# Side-chain replacements in a minibinder against a peptidase S26 domain-containing protein

The target was a peptidase S26 domain-containing protein from Panagrolaimidae.

Target sequence: MPETVSWARTFTQKVVLRFLYIYSGCNVVSTYLGGVVFLSGDSMQPTIQGGDVVATRTFRPRVHKVEKGQIVCVKSPTDPGLLVCKRVAALEHERVGNVVIEGHSVNPRVAKGHVFLLGDNLDSSTDSRQYGPVPMGLIHSKVVFRVWPPHRIGWLNDSA

Starting binder sequence: DEGGLTEEQRVYFEKFFDFLKQFAKEEDENDEEVEYLEENKEEYKVQAKAFYMFLKARDEAQQ

Predicted structure:
């Protein structure tokens, strides 16, 4: 259960917002950037490590832009009030591919209006293998870019 | 060298600036927001350095 997204409410949040606001005299960035998020946990390793800071794009449900391979922040199906970050492994009507659920190798089909989520670190992730496909309505934002640490700065949905 | 930036900082600021431009371009088809970012790049550098130093200090405190 340590794979939660940590939304820092710290002095740094005010500095980050001022930084983004100053640069973003650009209306697009200030309107659509979901925020800068401080992440903790292991479930997205090696893609996202604990302590990473990432930028997110707020999802607009009417746009229907959820795509396989995206990293999304969703409201936790099991822990109300928490956001978790996972990768979209399968979209509605798709089969996930062989996964192990409750000790059995299965190939489930994703129900309409749902996505199947996996952490990149399968051994340390609590995801759709435990709680099933997630309704798209629980998707809060798309993780797009790692801002920190400096040597790993870059786009996060670059799965080709 | 330039304004006290290390090579690591220089690379970081360019990559983050490129992200901001790409993000703006994807949301604004007429490139007005991208042009705003370019015209204000020097102010960006000032603020980016402050942000970088803050995060670096945070990381050092958490070792």
């Amino acid at each position: 259960m340590p794979e939660t997204v940590s939304w820092a409410r710290t002095f740094t949040q005010k500095v980050v917002l001022r930084f983004l606001y100053i640069y973003s005299g650009c209306n697009v960035v200030s309107t659509y950037l979901g925020g800068v998020v401080f992440l903790s946990g292991d479930s997205m390793q090696p893609t996202i490590q604990g302590g990473d800071v990432v930028a997110t794009r707020t999802f607009r449900p009417r746009v229907h832009k959820v795509e396989k391979g995206q990293i999304v922040c969703v409201k936790s199906p099991t822990d109300p009030g928490l956001l978790v970050c996972k990768r979209v492994a399968a979209l509605e009507h798709e089969r996930v591919g062989n996964v192990v659920i409750e000790g059995h190798s299965v190939n489930p089909r994703v129900a309409k209006g749902h996505v199947f989520l996996l952490g990149d670190n399968l051994d340390s992730s609590t995801d759709s293998r435990q709680y099933g496909p997630v309704p798209m309505g629980l998707i809060h934002s798309k993780v797009v870019f790692r801002v920190w640490p400096p040597h790993r700065i870059g786009w996060l949905n670059d799965s080709a | 060298d330039e304004g006290g930036l290390t090579e690591e900082q220089r690379v970081y600021f360019e990559k983050f600036f490129d992200f901001l431009k790409q993000f703006a371009k994807e949301e604004d088809e007429n490139d007005e927001e991208v042009e705003y970012l370019e015209e204000n790049k020097e102010e960006y550098k000032v603020q980016a350095k402050a942000f970088y130093m803050f995060l670096k200090a945070r990381d050092e405190a958490q070792q």

All structures were computed, and every statement about binding rests on assessing those predicted interfaces rather than on measurement.

## Tyrosine 36 to phenylalanine

Tyr36, in the binder's second helix, lay against target Gly25. With phenylalanine there, predicted affinity was similar to that of the starting design, which remained the template for further replacements. Phe36 made no persistent contact and the binder shifted, suggesting that the hydroxyl contributed little overall.

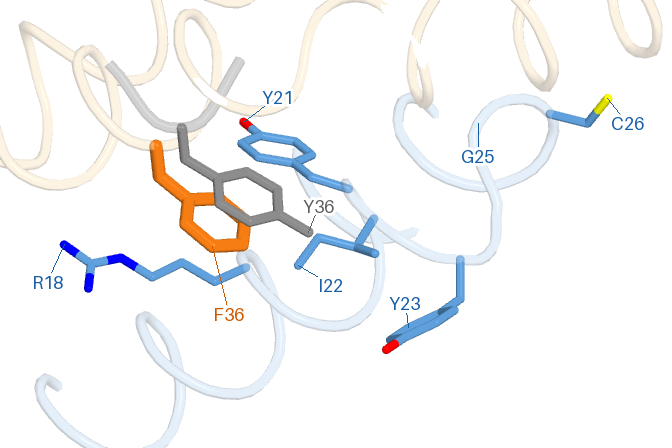
Tyrosine 36 to phenylalanine near target Tyr23, Gly25 and Cys26, with the old side chain gray, the new one orange and target residues blue. Dashes in these pictures mark polar contacts in a single prediction; some don't hold up in repeat predictions, and the text doesn't count them.

## Phenylalanine 23 to valine

In the binder's first helix, Phe23 rested on target Val29, Tyr32, Leu33 and Arg57. The valine variant was expected to bind about as well as the template and was not retained. Val23 still reached target Val29 and Arg57, while binder Phe19 picked up target Leu33, perhaps compensating for the missing ring.

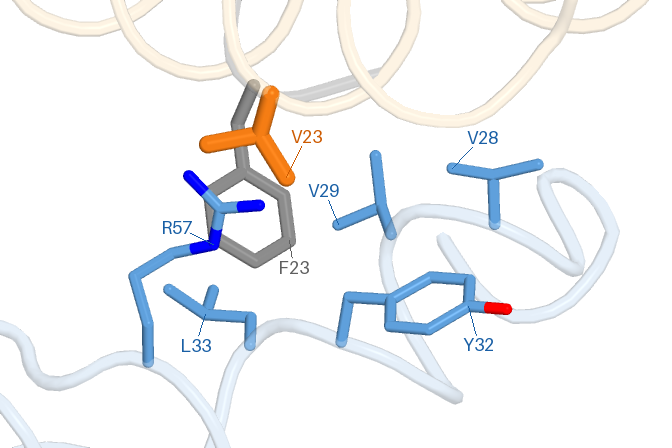
Phenylalanine 23 to valine, with target Val29, Tyr32, Leu33 and Arg57.

## Tyrosine 12 to serine

Tyr12, in the binder's first helix, hydrogen-bonded to the backbone of target Val147 and packed against that residue, Trp148, Pro150 and Ile153. In the presence of serine, modelled binding appeared greatly diminished, and the template was kept. The binder could not be placed reliably. Serine retains a hydroxyl but probably lacked the reach and bulk to fill this nonpolar site.

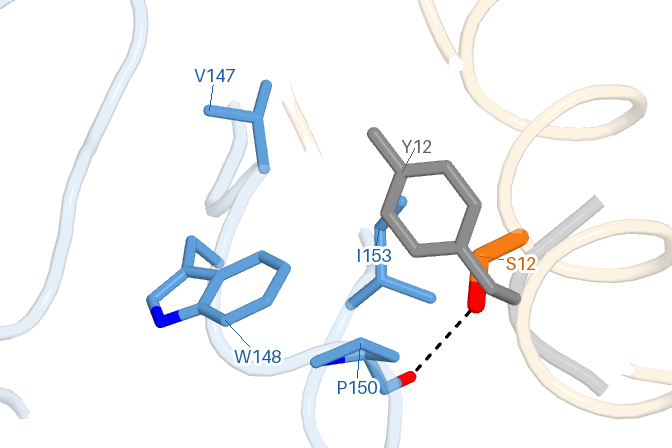
Tyrosine 12 to serine, with target Val147, Trp148, Pro150 and Ile153.

## Lysine 56 to proline

Lys56, late in the binder's second helix, leaned on target Trp148. Predicted binding deteriorated sharply after replacement with proline, and the variant was discarded. No dependable complex emerged. Lacking a backbone amide hydrogen, proline may have distorted the helical stretch facing that tryptophan.

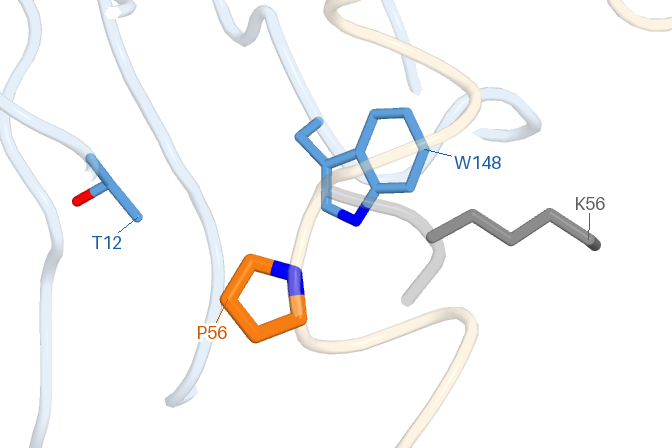
Lysine 56 to proline, with the variant overlaid on the template's pose near target Thr12 and Trp148.

## Tyrosine 12 to proline, glutamate 43 to glutamine and glutamine 47 to threonine

Binder Tyr12 occupied the site around target Val147. In the second helix, Glu43 grazed target Tyr23, and Gln47 met target Phe19 and Tyr23. This variant's computed affinity was far lower than the template's, so it was dropped.

Pro12 touched target Pro150 and Ile153 but lost the hydrogen bond, Gln43 had no lasting partner, and Thr47 moved to target Ile22 as the binder shifted. Losing the aromatic ring was a plausible cause, given the serine result, although it was not isolated here.

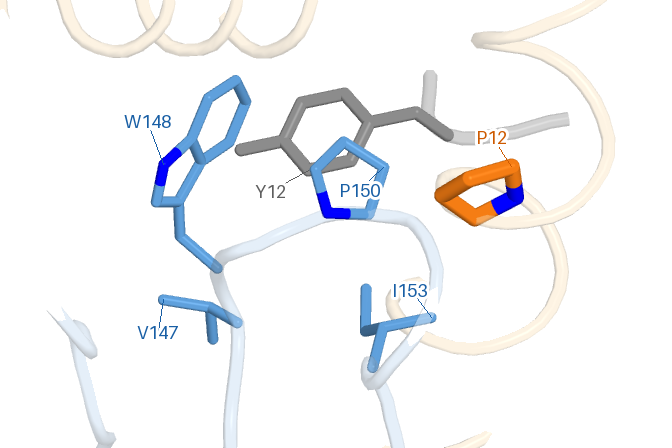
Tyrosine 12 to proline, with target Val147, Trp148, Pro150 and Ile153.

## Aspartate 28 to serine, glutamate 33 to arginine and glutamate 43 to serine

Asp28, in the binder's loop, brushed target Val28, as Glu43 did target Tyr23. Glu33, in the second helix, lay against target Cys26, Asn27 and Val28 and hydrogen-bonded to the Asn27 backbone. The variant was predicted to bind less avidly than the template and was set aside.

The binder moved, neither serine held a contact, and Arg33 met only target Tyr32. Arginine cannot accept backbone hydrogen bonds as a carboxylate does, which may explain part of the combined decline.

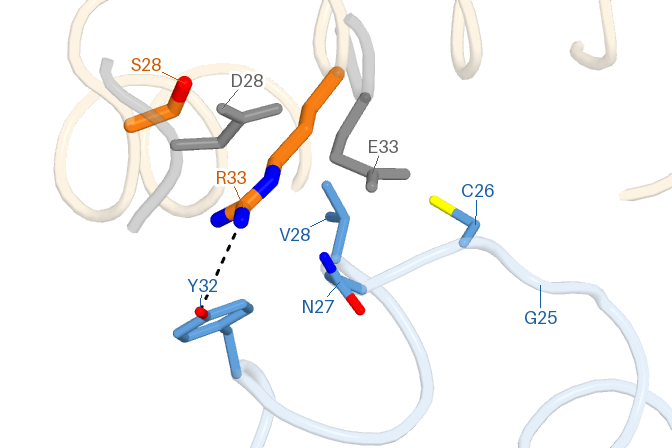
Glutamate 33 to arginine and aspartate 28 to serine, with target Cys26, Asn27, Val28 and Tyr32.

## Tyrosine 12 to tryptophan

This replacement again concerned the binder ring lying among target Val147, Trp148, Pro150 and Ile153. With tryptophan present, predicted binding appeared enhanced, and the variant became the template.

Trp12 preserved the hydrogen bond and the packing, except against target Trp148, while binder Leu55 gained target Val53. The indole probably suited the site by combining a hydrogen-bond donor with a broader nonpolar face.

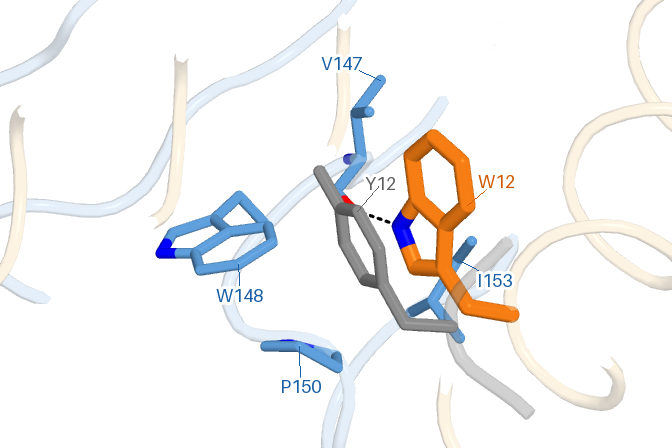
Tyrosine 12 to tryptophan, with target Val147, Trp148, Pro150 and Ile153.

## Leucine 55 to methionine

Leu55, in the binder's second helix, contacted target Phe38, Val53 and Trp148. Modelled binding remained comparable after the change to methionine, so leucine stayed. In a shifted pose, Met55 lost target Val53 but kept both aromatic partners, apparently serving as an equivalent hydrophobic filler.

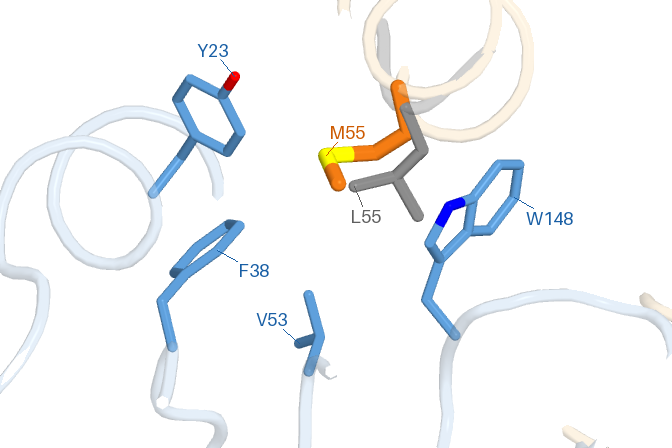
Leucine 55 to methionine, with the template overlaid on the new pose beside target Phe38, Val53 and Trp148.

## Phenylalanine 19 to leucine, glutamine 47 to phenylalanine and tyrosine 52 to lysine

Phe19, in the binder's first helix, sat among target Leu33, Ala55, Val144, Phe145 and Trp155. Binder Gln47 touched target Phe19, and binder Tyr52 covered target Trp148 and Pro150. Predicted affinity was much lower than the template's, and the variant was abandoned.

No reliable binding mode was found. Removing aromatic packing from both helices may have been responsible, but the individual effects could not be separated.

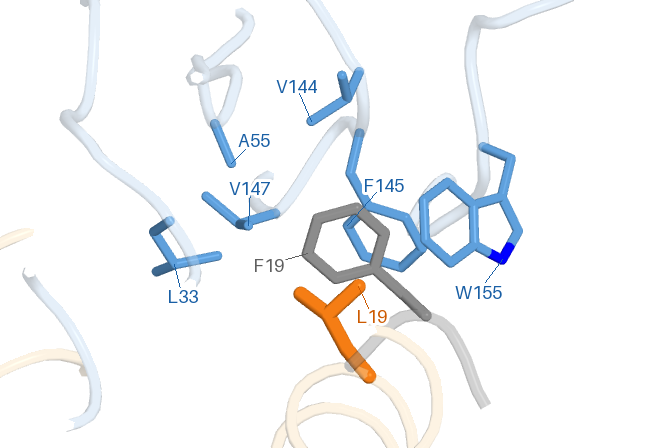
Phenylalanine 19 to leucine, with target Leu33, Ala55, Val144, Phe145 and Trp155.

## Phenylalanine 23 to methionine and aspartate 59 to serine

Binder Phe23 contacted target Tyr32, Leu33 and Arg57, and Asp59, near the end of the second helix, touched target Trp148. The variant was expected to bind much as the template did and was not adopted.

With the binder repositioned, Met23 met target Arg57 and Trp155, and Ser59 stayed against target Trp148. Like valine, methionine suggested that position 23 accepted varied nonpolar shapes.

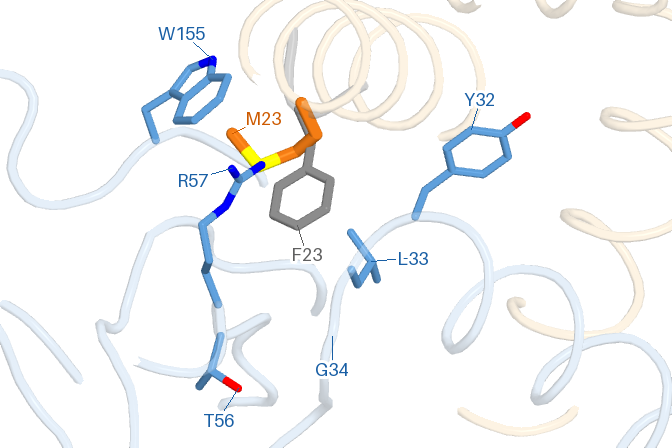
Phenylalanine 23 to methionine, with target Tyr32, Leu33, Arg57 and Trp155.

## Phenylalanine 19 to methionine

Binder Phe19 filled the hydrophobic patch spanning target Leu33, Ala55, Val144, Phe145 and Trp155. In the presence of methionine, computed binding appeared essentially unaffected, and the template stood.

Met19 retained only target Phe145 and Trp155, but the binder shifted and its Phe23 reached target Val144 and Trp155. This neighbor may have made up the difference.

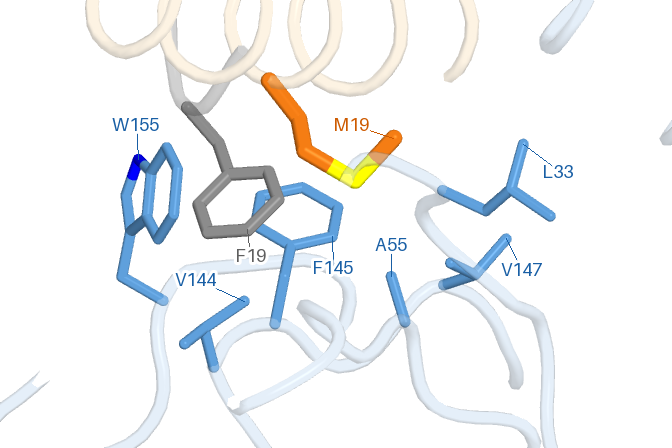
Phenylalanine 19 to methionine, with target Leu33, Ala55, Val144, Phe145 and Trp155.

## Aspartate 28 to glycine, glutamine 47 to glutamate and leucine 55 to tyrosine

Binder Asp28 had no stable contact, Gln47 touched target Phe19, and Leu55 met target Phe38, Val53 and Trp148. Predicted binding improved after these replacements, and all were carried into the new template.

Gly28 skimmed target Val28, Glu47 added target Ile22, and Tyr55 packed against target Thr12, Val53 and Trp148. The larger ring may have filled its site better, or glycine may have eased the loop's turn; neither was tested alone.

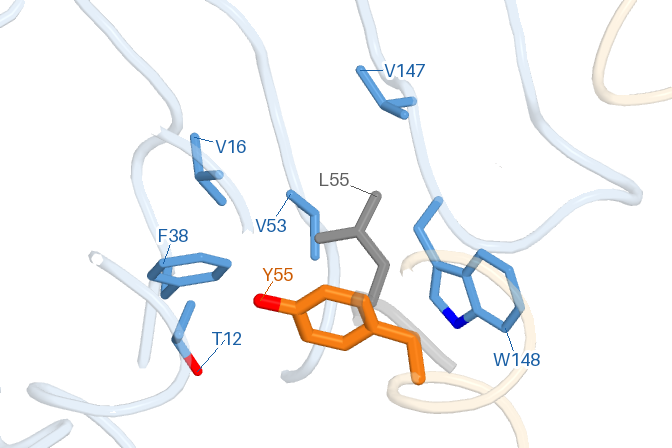
Leucine 55 to tyrosine, with target Thr12, Phe38, Val53 and Trp148.

## Glutamate 8 to arginine and tyrosine 44 to phenylalanine

Glu8, early in the binder's first helix, no longer held any target contact, while Tyr44, in the second, only grazed target Phe19 and Tyr23. Computed affinity was higher for this variant, which became the template.

Arg8 also lacked a steady partner, but Phe44 settled on target Cys26, and binder Glu33 gained contact with target Gly25 and a hydrogen bond to the target's Val29 backbone. A less polar ring may have seated this region better, though a longer-range charge effect from arginine could not be excluded.

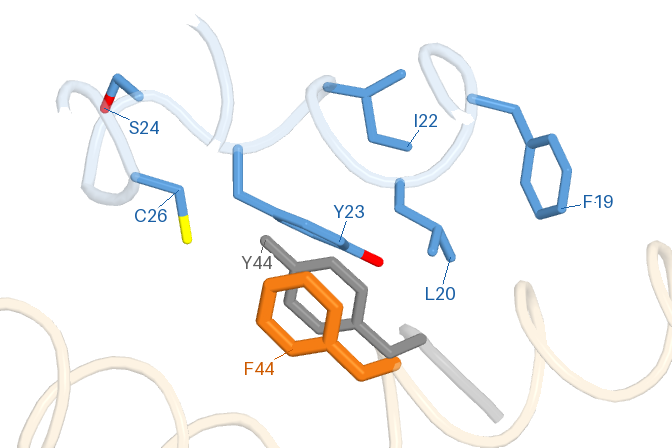
Tyrosine 44 to phenylalanine, with target Phe19, Tyr23 and Cys26.

## Phenylalanine 23 to glutamine and tyrosine 55 to alanine

In this template, binder Phe23 lay on target Val29, Tyr32, Leu33 and Arg57, and Tyr55 on target Val37, Val53 and Trp148. The variant was predicted to bind far less avidly and was rejected.

Gln23 touched only target Arg57, forming a hydrogen bond, and Ala55 kept only target Trp148. The binder shifted, and its Glu27 lost hydrogen bonds to target Arg60 and His64. The new polar contact apparently could not offset reduced hydrophobic packing at both sites.

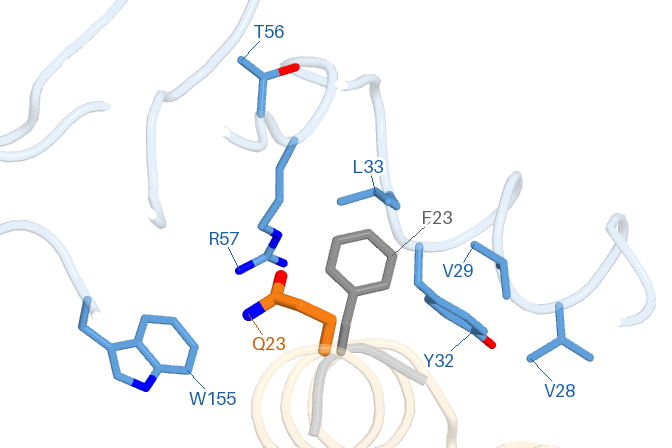
Phenylalanine 23 to glutamine, with target Val29, Tyr32, Leu33 and Arg57.

## Glycine 28 to methionine, leucine 37 to phenylalanine and phenylalanine 44 to histidine

Binder Gly28 lightly touched target Val28, while Leu37 and Phe44 both packed against target Cys26. With these replacements, modelled binding appeared severely diminished, so the template was retained.

None of the new side chains kept a contact, and in the altered pose binder Glu33 lost target Gly25 and Cys26. Together, the changes in size and polarity probably disrupted the fit around the cysteine.

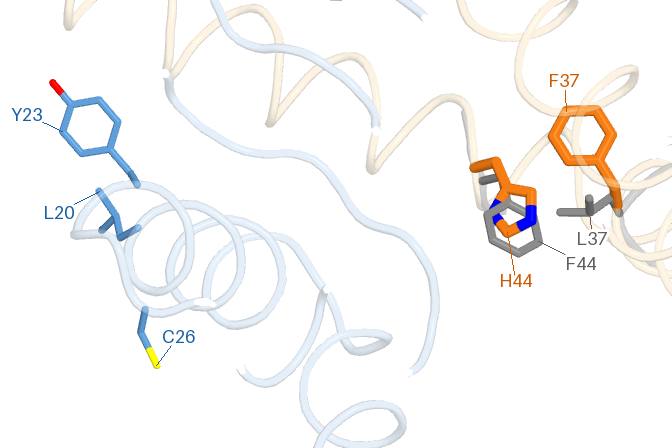
Phenylalanine 44 to histidine and leucine 37 to phenylalanine, with target Leu20, Tyr23 and Cys26.

## Phenylalanine 23 to glutamine, phenylalanine 44 to aspartate and phenylalanine 51 to serine

Binder Phe23 covered target Val29, Tyr32, Leu33 and Arg57, Phe44 met target Cys26, and Phe51, in the second helix, rested on target Val53 and Val147. Predicted binding deteriorated greatly, leaving the template unchanged.

No trustworthy pose was obtained. Exchanging these rings for polar groups probably removed too much nonpolar surface and may also have loosened the binder's fold.

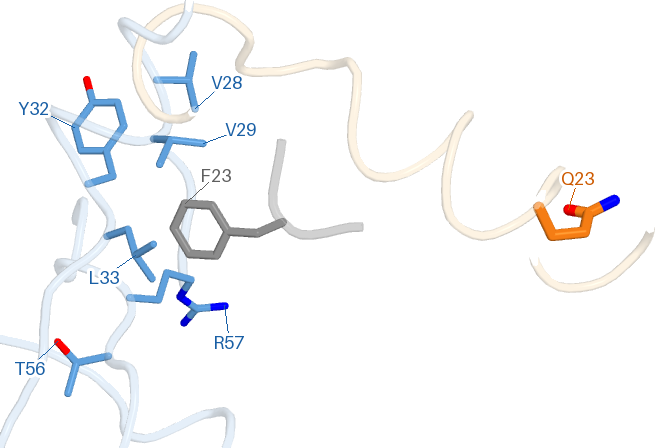
Phenylalanine 23 to glutamine, with the variant overlaid on the template's pose near target Val29, Tyr32, Leu33 and Arg57.

## Leucine 20 to glutamate, glutamate 43 to threonine and lysine 56 to tryptophan

Leu20, in the binder's first helix, made slight contact with target Leu33. Binder Glu43 lay against target Tyr23, and Lys56 against target Trp148. Predicted affinity was far lower than the template's, and the variant was not kept.

The binder had no credible placement, so contacts offered no explanation. A charge amid nonpolar residues at position 20, or crowding at position 56, might have contributed.

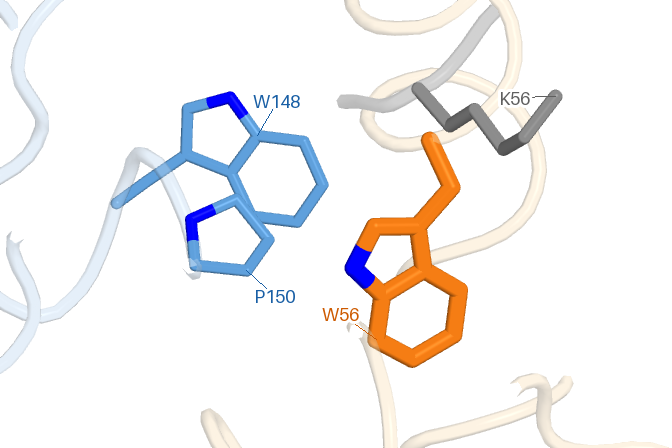
Lysine 56 to tryptophan, with the variant overlaid on the template's pose near target Trp148 and Pro150.

## The final design and the target's preferences

The best design carried Arg8, Trp12, Gly28, Phe44, Glu47 and Tyr55. Its interface was modelled with confidence, and it was predicted to bind far better than the starting design.

Final binder sequence: DEGGLTERQRVWFEKFFDFLKQFAKEEGENDEEVEYLEENKEEFKVEAKAFYMFYKARDEAQQ

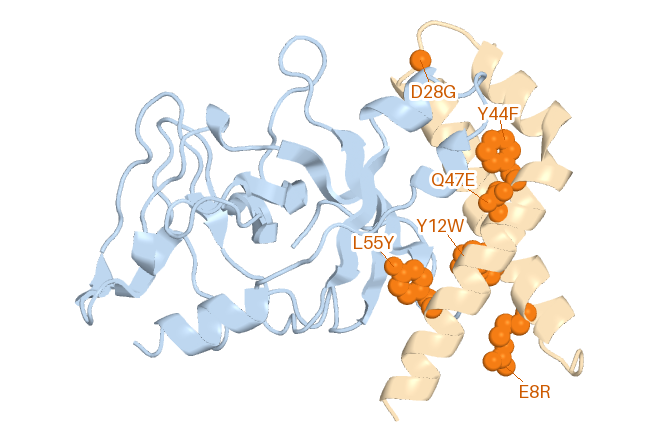
The final complex, with the target pale blue, the binder pale orange and side chains differing from the start shown as orange spheres.

The predictions favored a large aromatic hydrogen-bond donor at binder position 12, facing target Val147, Pro150 and Ile153. Tryptophan there was the only improvement attributable to a single replacement. Binder positions 19 and 23 suited nonpolar side chains, with methionine tolerated at 19 and valine or methionine at 23. Binder Phe51, Tyr52 and Tyr55 covered the surface around target Val53, Val147 and Trp148, and binder Leu37 and Phe44 enclosed target Cys26, although evidence for these came largely from combined replacements.

The favored polar contacts included binder Glu33 with the backbone of target Asn27 to Val29, and binder Glu27 with target Arg60 and His64. The predictions argued against serine at position 12, proline in the contacting helices and, more tentatively, arginine at position 33 or exchanging several hydrophobic contact residues for small or polar ones.